Tuning a two-helix minibinder against MIX23

The target is the protein MIX23 from Strongyloidea, or possibly one domain of it. Its binding site is almost entirely helical and mixes hydrophobic side chains with polar and charged ones. No experimental measurements enter into this account: all structures and binding effects are computational predictions.

Target sequence: MSSSAQVDCKDLAAFMTRLGALRKADDSVIIELNDALPTQSFHPKNSRATCEHVGKRLAELQLERIALIERCLSENQQQENSVPQGTMEARLLRNTIRQIRAEFEVEEIIGARTRKAVDERCGKIF

The starting binder has 64 residues: RRRRIRLFYRYFEESLKNLVNYFRKYVRLLSSGASEEELREFERIIINHFRYLFEDFLEFLRSQ

Predicted complex (target, then binder):
């Protein structure tokens, strides 16, 4: 599976690698914000455009992460439904589903922190 | 049998990597001044991951 096209959701390592890359992309956007806004008192006009760009980019990344988690959860659940209970395969699918589902909780915490960081530099643009 | 062992240990290895990454995230949250509630929720995620990983391993050993 190409990392640039679509993740093989049956491969937990591939899922986590892609999700991790999308999460790390937030760091680059925050660095861009910090570089563009060294002080609010010097560049008030440019700060609105930068803050709107950053906010849009972060929202797009979060939507992409949520869509990835939802798709991989659905695909593994669908496969679990086709496998007999009590088998090794069923156990691995159950375990994988649990780990994918937990990533929603991680997103909630990280998303709130990212929003707070933008709010501190930009005011409440979300 | 040999294929099942490879599949489980691939899962287990990735799950261990995720645990290490969760711990790194927790340290970053702590260093960045995250609220007590945010830290407690992340601790719960780590603790559950640890517990399930241990149970997954025991379950696998019993099935061998």
């Amino acid at each position: 599976m190409s990392s640039s096209a679509q993740v093989d959701c049956k491969d937990l390592a591939a899922f986590m690698t892609r999700l991790g890359a999308l999460r790390k992309a937030d760091d680059s956007v925050i660095i861009e914000l910090n570089d563009a806004l060294p002080t609010q008192s010097f560049h008030p006009k440019n700060s609105r455009a930068t803050c709107e760009h950053v906010g849009k980019r972060l929202a797009e990344l979060q939507l992409e992460r949520i869509a990835l988690i939802e798709r991989c959860l659905s695909e593994n659940q669908q496969q679990e439904n086709s496998v007999p209970q009590g088998t090794m395969e069923a156990r691995l699918l159950r375990n994988t589903i649990r780990q994918i589902r937990a990533e929603f909780e991680v997103e909630e915490i990280i998303g709130a922190r990212t929003r707070k960081a933008v709010d501190e530099r930009c005011g409440k643009i979300f | 049998r040999r294929r099942r062992i490879r599949l489980f240990y691939r899962y287990f290895e990735e799950s261990l990597k995720n645990l290490v990454n969760y711990f790194r995230k927790y340290v970053r949250l702590l260093s960045s001044g995250a609220s007590e509630e945010e830290l407690r929720e992340f601790e719960r995620i780590i603790i559950n991951h640890f517990r399930y990983l241990f149970e997954d391993f025991l379950e696998f050993l019993r099935s061998q």

Each mutant is made from, and compared with, the best design so far, called the template.

What do Ser15Leu and Asn18Ile in the binder's first helix do together with Ala34Gly in its loop? The mutant is predicted to bind much more weakly. In the template, Ser15 and Asn18 both hydrogen-bond to the target's Gln99, which hydrocarbon side chains cannot do. That loss may matter, but the mutant cannot be placed reliably on the target, so the cause is uncertain.

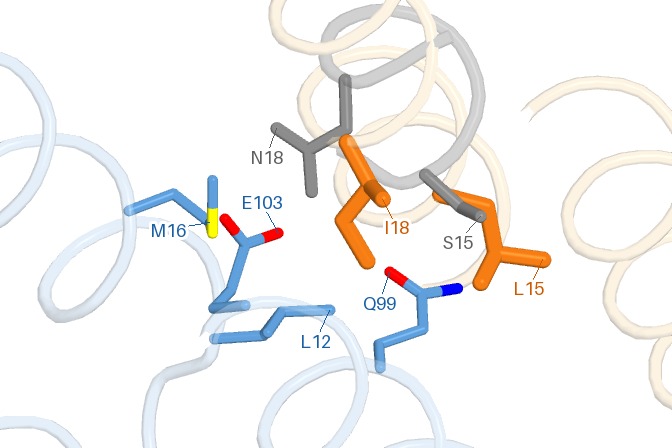
Asn18Ile and Ser15Leu, overlaid on the earlier design's pose, near Leu12, Met16, Gln99 and Glu103, with old side chains gray, new ones orange and target residues blue. Throughout, dashed lines are the polar contacts of just the one model drawn; the discussion ignores those that don't recur across predictions.

How does Arg4Asp, at the start of the first helix, fare? It is predicted to bind more tightly and becomes the template. Both side chains rest against the target's Met88, and a few packing contacts elsewhere disappear, so the contacts do not explain the gain.

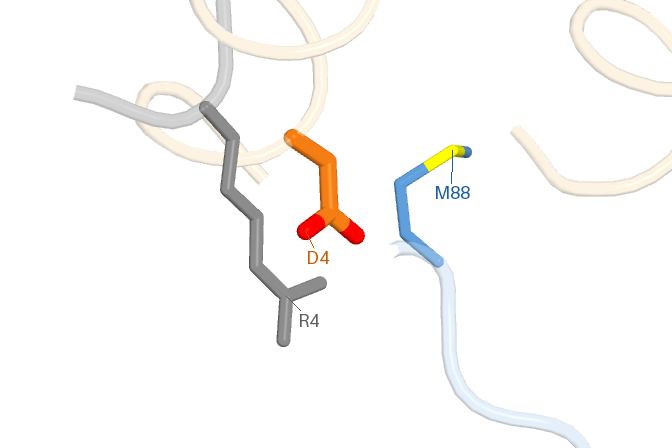
Arg4Asp beside the target's Met88.

What follows from Asn18Glu and Lys25Tyr, with Leu53Ile in the second helix? Predicted binding is far weaker. Glu18 still touches the target's Met16 but brings a negative charge near Glu103. Tyr25 lies against the target's Ile110, whereas lysine sat near the like-charged Arg23. Position 53 has no lasting contact either way, and no single mutation can be blamed.

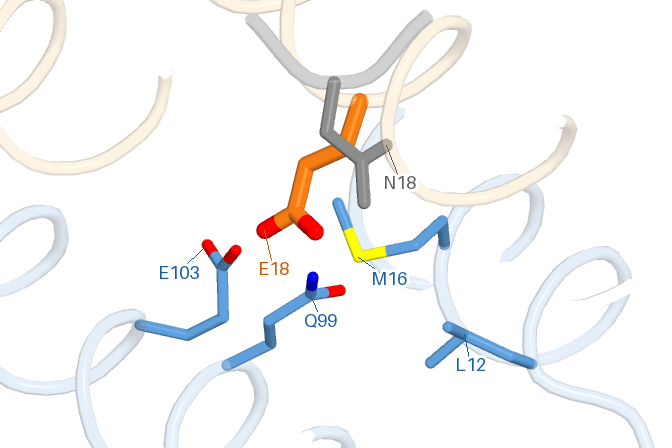
Asn18Glu with the target's Leu12, Met16, Gln99 and Glu103.

Suppose the first helix takes Tyr22Met and the second takes Glu38Lys and Glu59Arg: what results? This mutant is predicted to bind much more weakly, and has no dependable modelled position. The template's Tyr22 hydrogen-bonds to the target's Glu103, while Glu38 and Glu59 form salt bridges with its Arg113 and Arg94. Removing the hydroxyl and turning two attractions into repulsions plausibly accounts for the drop.

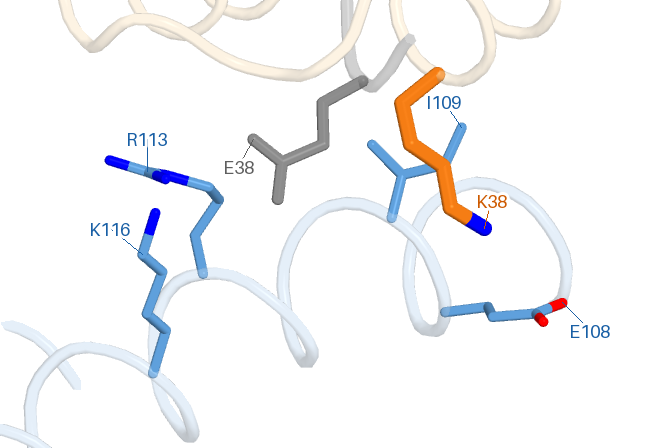
Axis38Lys

What happens with Ala34Glu in the loop and Tyr52Asn and Leu58Glu in the second helix? Binding is predicted to be much weaker. Glu34 gains salt bridges to the target's Arg113 and Lys116, and Asn52 touches Arg98 as tyrosine did, but the binder's Arg28 loses its bridge to Asp27. Position 58 has no persistent target contact, so its new charge might instead disturb the binder's fold.

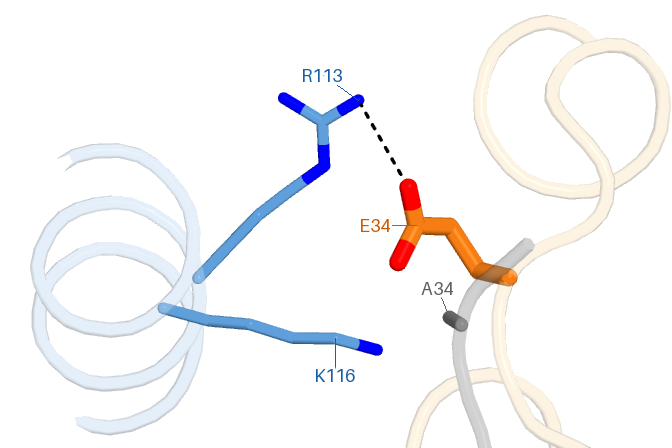
Ala34Glu near the target's Arg113 and Lys116.

How does Glu14Val, in the first helix, combine with Lys25Tyr and Tyr52Asn? The mutant is predicted to bind more tightly, and all three mutations enter the template. Glu14 touched the target's Ala13, while valine covers Leu12 as well. Tyr25 trades the nearby charge of Arg23 for packing against Ile110, and Asn52 stays on Arg98. The binder's Asn18 also shifts its hydrogen bond from Gln99 to Glu103. Better hydrophobic coverage is a reasonable explanation, though the credit is shared.

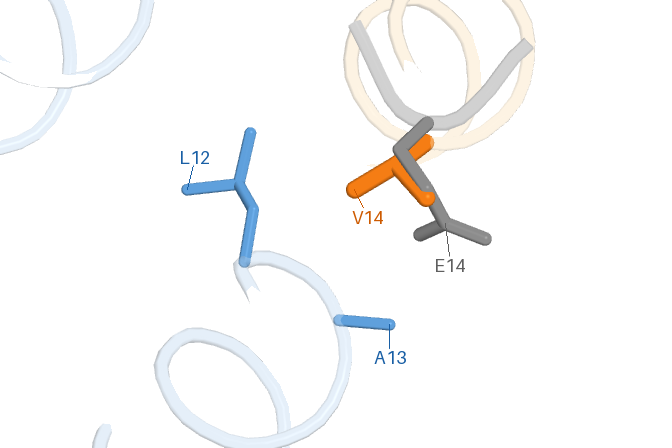
Glu14Val beside the target's Leu12 and Ala13.

What is the effect of Tyr22Trp alone? It is predicted to bind more weakly. Tryptophan keeps the hydrogen bond to the target's Glu103 and the packing on Val106, and also reaches Ala102. However, the binder's Tyr11 stops packing against Gln99, suggesting that the larger ring shifts the helix.

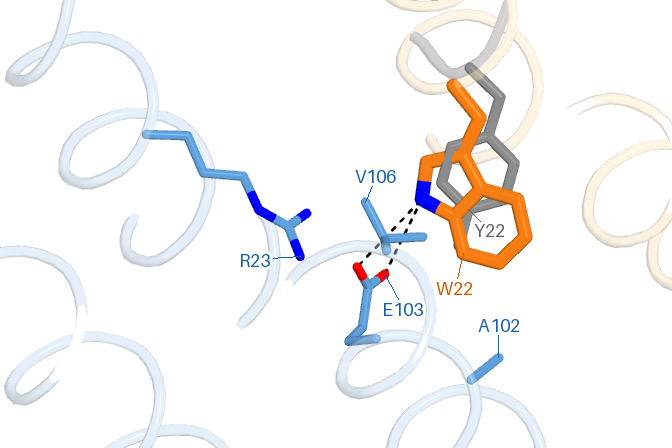
Tyr22Trp with the target's Arg23, Ala102, Glu103 and Val106.

And Tyr22Trp with Glu38Leu and Glu41Arg in the second helix? Predicted binding is again weaker than the template's. Trp22 now lacks the hydrogen bond to Glu103. Leu38 gives up salt bridges to the target's Arg113 and Lys116 for contact with Ile109, while Arg41, replacing a residue that only grazed Ile109, pairs with Glu108. These changes evidently do not offset the tryptophan.

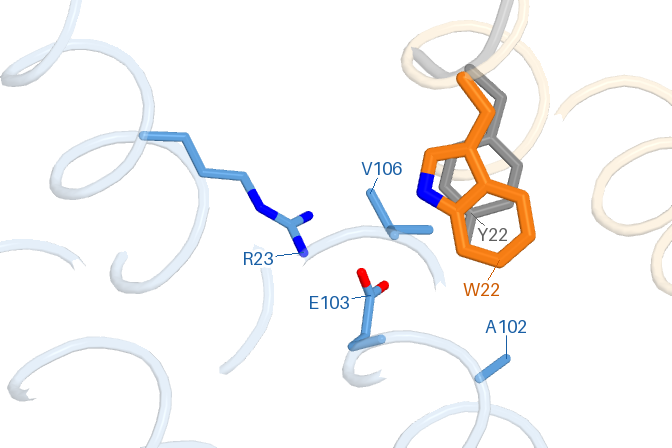
Tyr22Trp in the triple mutant, near the target's Ala102, Glu103 and Val106.

What comes of Arg3Glu, Asn18Glu and Ser32Glu along the first helix? Predicted binding is about unchanged, so the template stays. Position 3 has no regular target contact. Glu18 replaces a hydrogen bond to the target's Glu103 with charge repulsion, and Glu32 replaces hydrogen bonds to Arg113 with a salt bridge. The effects may cancel, or each may be small.

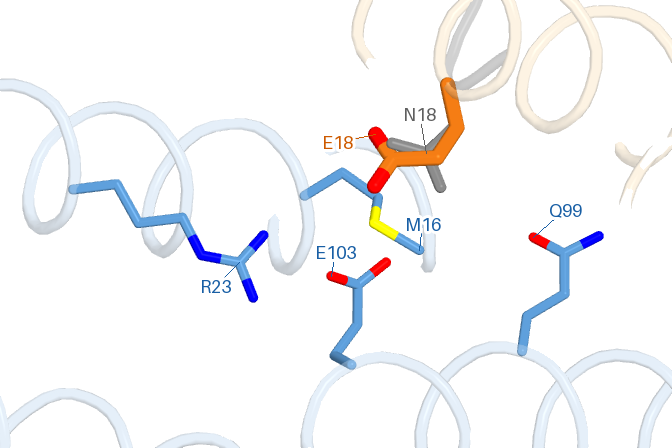
Asn18Glu among the target's Met16, Arg23, Gln99 and Glu103.

Where do Ser32Glu, Glu38Leu and the reversion Asn52Tyr lead? The mutant is predicted to bind about as tightly as the template, which is retained. Glu32 pairs with the target's Arg113 as position 38 abandons its salt bridges for Ile109 and Ala112. Tyr52 touches Arg98 just as asparagine does, hinting that Tyr52Asn contributed little to the earlier gain.

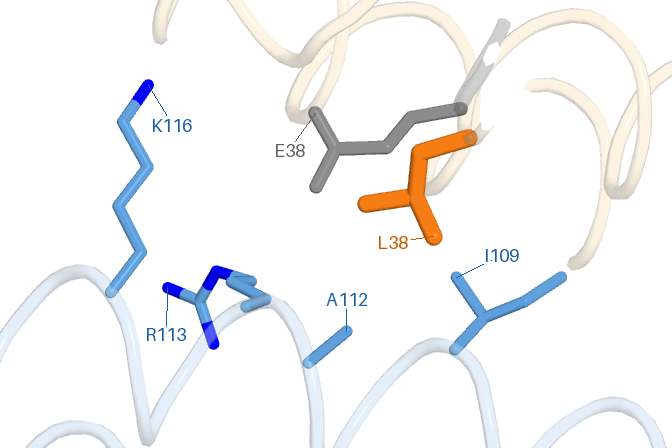
Glu38Leu with the target's Ile109, Ala112, Arg113 and Lys116.

What does Glu38Leu do by itself? It makes no appreciable difference to predicted binding and is not kept. The salt bridges to the target's Arg113 and Lys116 give way to packing on Ile109. Exposed charge pairs compete with water, which may be why a hydrophobic contact can stand in for them.

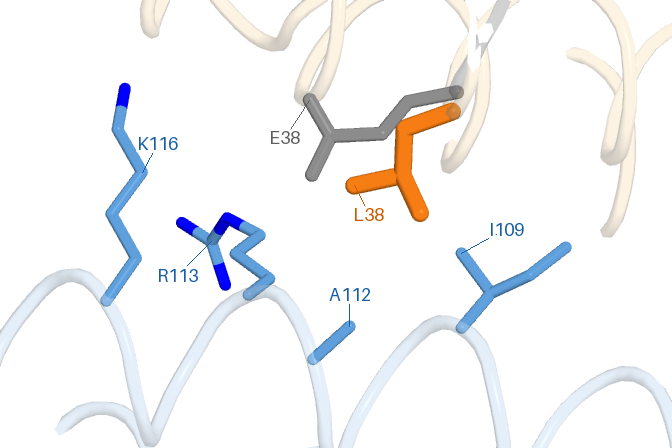
Glu38Leu alone, near the target's Ile109, Arg113 and Lys116.

How does the second helix respond to Asp56Phe? Predicted binding holds roughly level, and aspartate stays. Asp56 touches the target's Asn95 and pairs with Arg98, whereas phenylalanine spreads across Met88, Arg91, Leu92 and Asn95. The extra packing may only repay the lost salt bridge and Tyr11's lost hydrogen bond to Arg98.

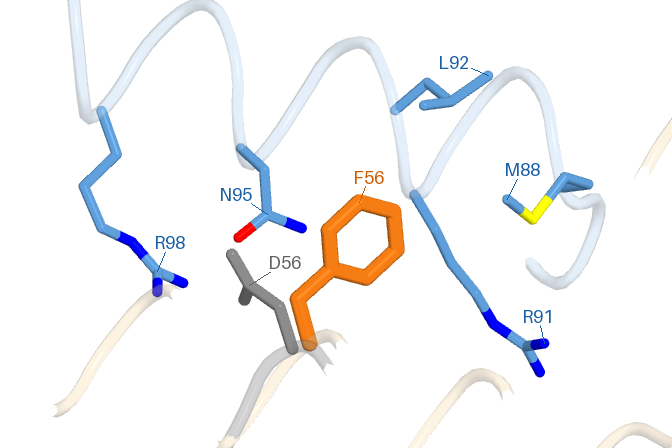
Asp56Phe among the target's Met88, Arg91, Leu92, Asn95 and Arg98.

What about Leu7Trp, Tyr11Phe and Tyr22Val, all in the first helix? Together they are predicted to bind much more weakly. Without its hydroxyl, position 11 loses hydrogen bonds to the target's Arg98 and Gln99. Val22 no longer holds onto Glu103 or Val106, and position 7 moves from Glu89 to Leu92. Losing both tyrosines is the likeliest cause.

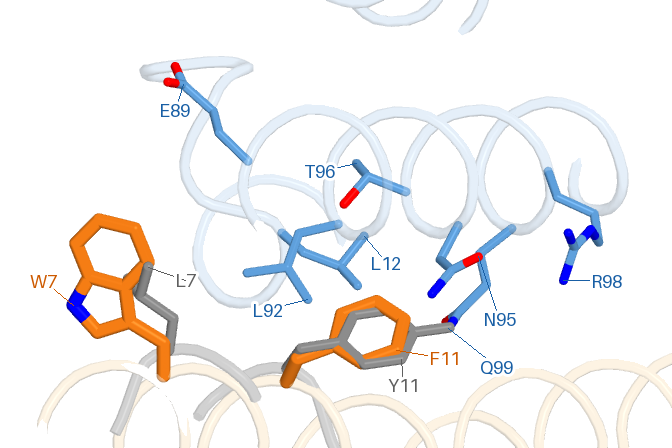
Tyr11Phe and Leu7Trp near the target's Glu89, Leu92, Arg98 and Gln99.

What if Tyr11Phe accompanies Ile45His and Asn52Glu in the second helix? Far weaker binding is predicted. His45 keeps isoleucine's packing on the target's Glu105 and Val106 and adds a hydrogen bond to Glu105, while Glu52 stays against Arg98. Phe11 again forfeits both hydrogen bonds, and the binder's Arg44 and Asp56 lose their salt bridges. The recurring Tyr11Phe points to the hydroxyl, without isolating it.

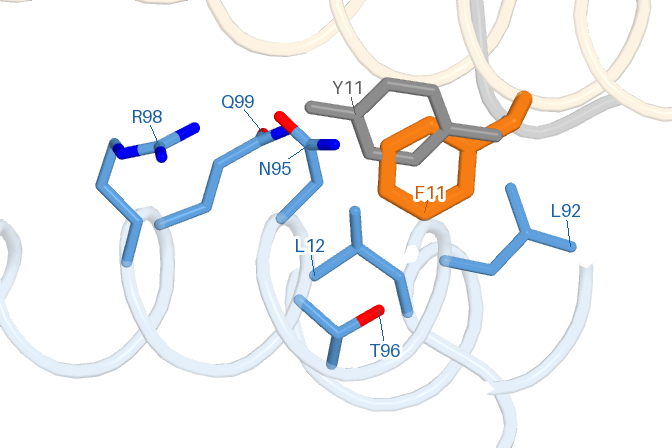
Tyr11Phe with the target's Leu12, Leu92, Asn95, Arg98 and Gln99.

How do Asp4Ile, Asn18Ile and the terminal Gln64Val perform? Predicted binding is much the same, leaving the template in place. Ile4 stays on the target's Met88, and Val64 drops a marginal contact there. Ile18 loses the hydrogen bond to Glu103 but lies against Met16 and Gln99. The binder's Tyr22 and His49 take over hydrogen bonding to Gln99 from Tyr11 and Ser15, which may compensate.

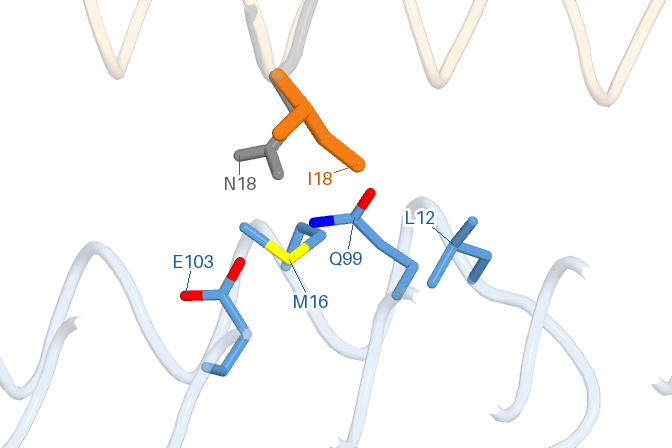
Asn18Ile near the target's Leu12, Met16, Gln99 and Glu103.

What results from Leu7Trp, Ser15Thr and Leu29Gln in the first helix? The mutant is predicted to bind much more weakly. Trp7 adds the target's Leu92 to its contact with Glu89, Thr15 preserves the hydrogen bond to Gln99, and Gln29 hydrogen-bonds to Arg113 where leucine packed. Yet Tyr11 loses Gln99, this time with no replacement bonds to it. Added bulk at position 7 or 15 may displace the tyrosine.

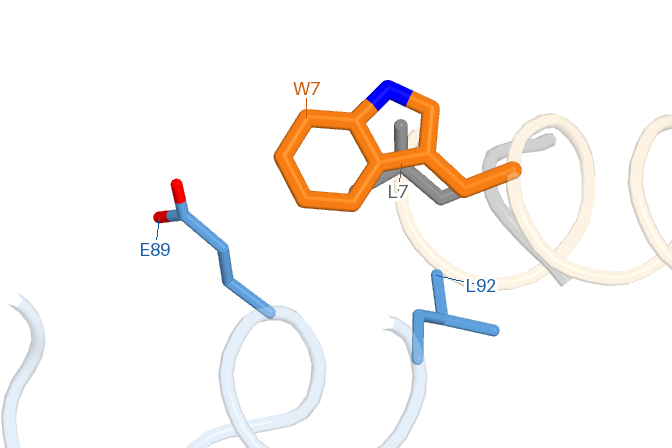
Leu7Trp beside the target's Glu89 and Leu92.

The best design overall carries Arg4Asp, Glu14Val, Lys25Tyr and Tyr52Asn, and has a confidently predicted interface: RRRDIRLFYRYFEVSLKNLVNYFRYYVRLLSSGASEEELREFERIIINHFRNLFEDFLEFLRSQ

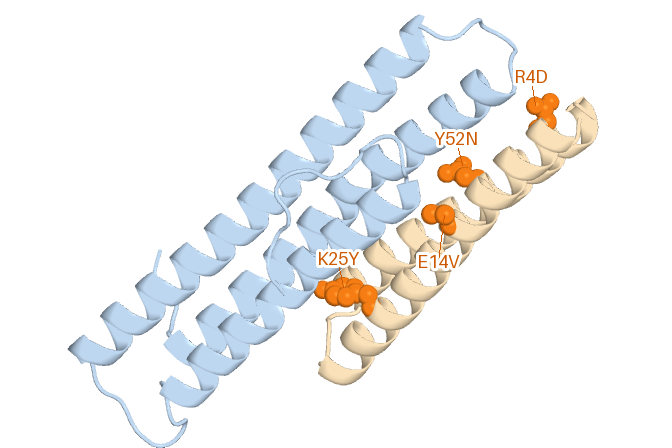
The final complex, with the target pale blue, the binder pale orange and side chains that differ from the start as orange spheres.

The predictions favor tyrosines at binder positions 11 and 22, combining packing with hydrogen bonds to the target's Arg98, Gln99 and Glu103, and a small polar Ser15 supporting Gln99. They prefer aspartate to arginine at position 4, and support hydrophobic residues at 14 and 25, facing the target's Leu12 and Ile110, though these improved the design only within a group. Binder positions 38 and 56 accept either an acid or a hydrophobic side chain, and 18, 32 and 52 also appear flexible. The predictions argue against tryptophan at 22 and, less directly, against tryptophan at 7, removing either tyrosine hydroxyl, or placing positive charges at 38 and 59 opposite the target's arginines.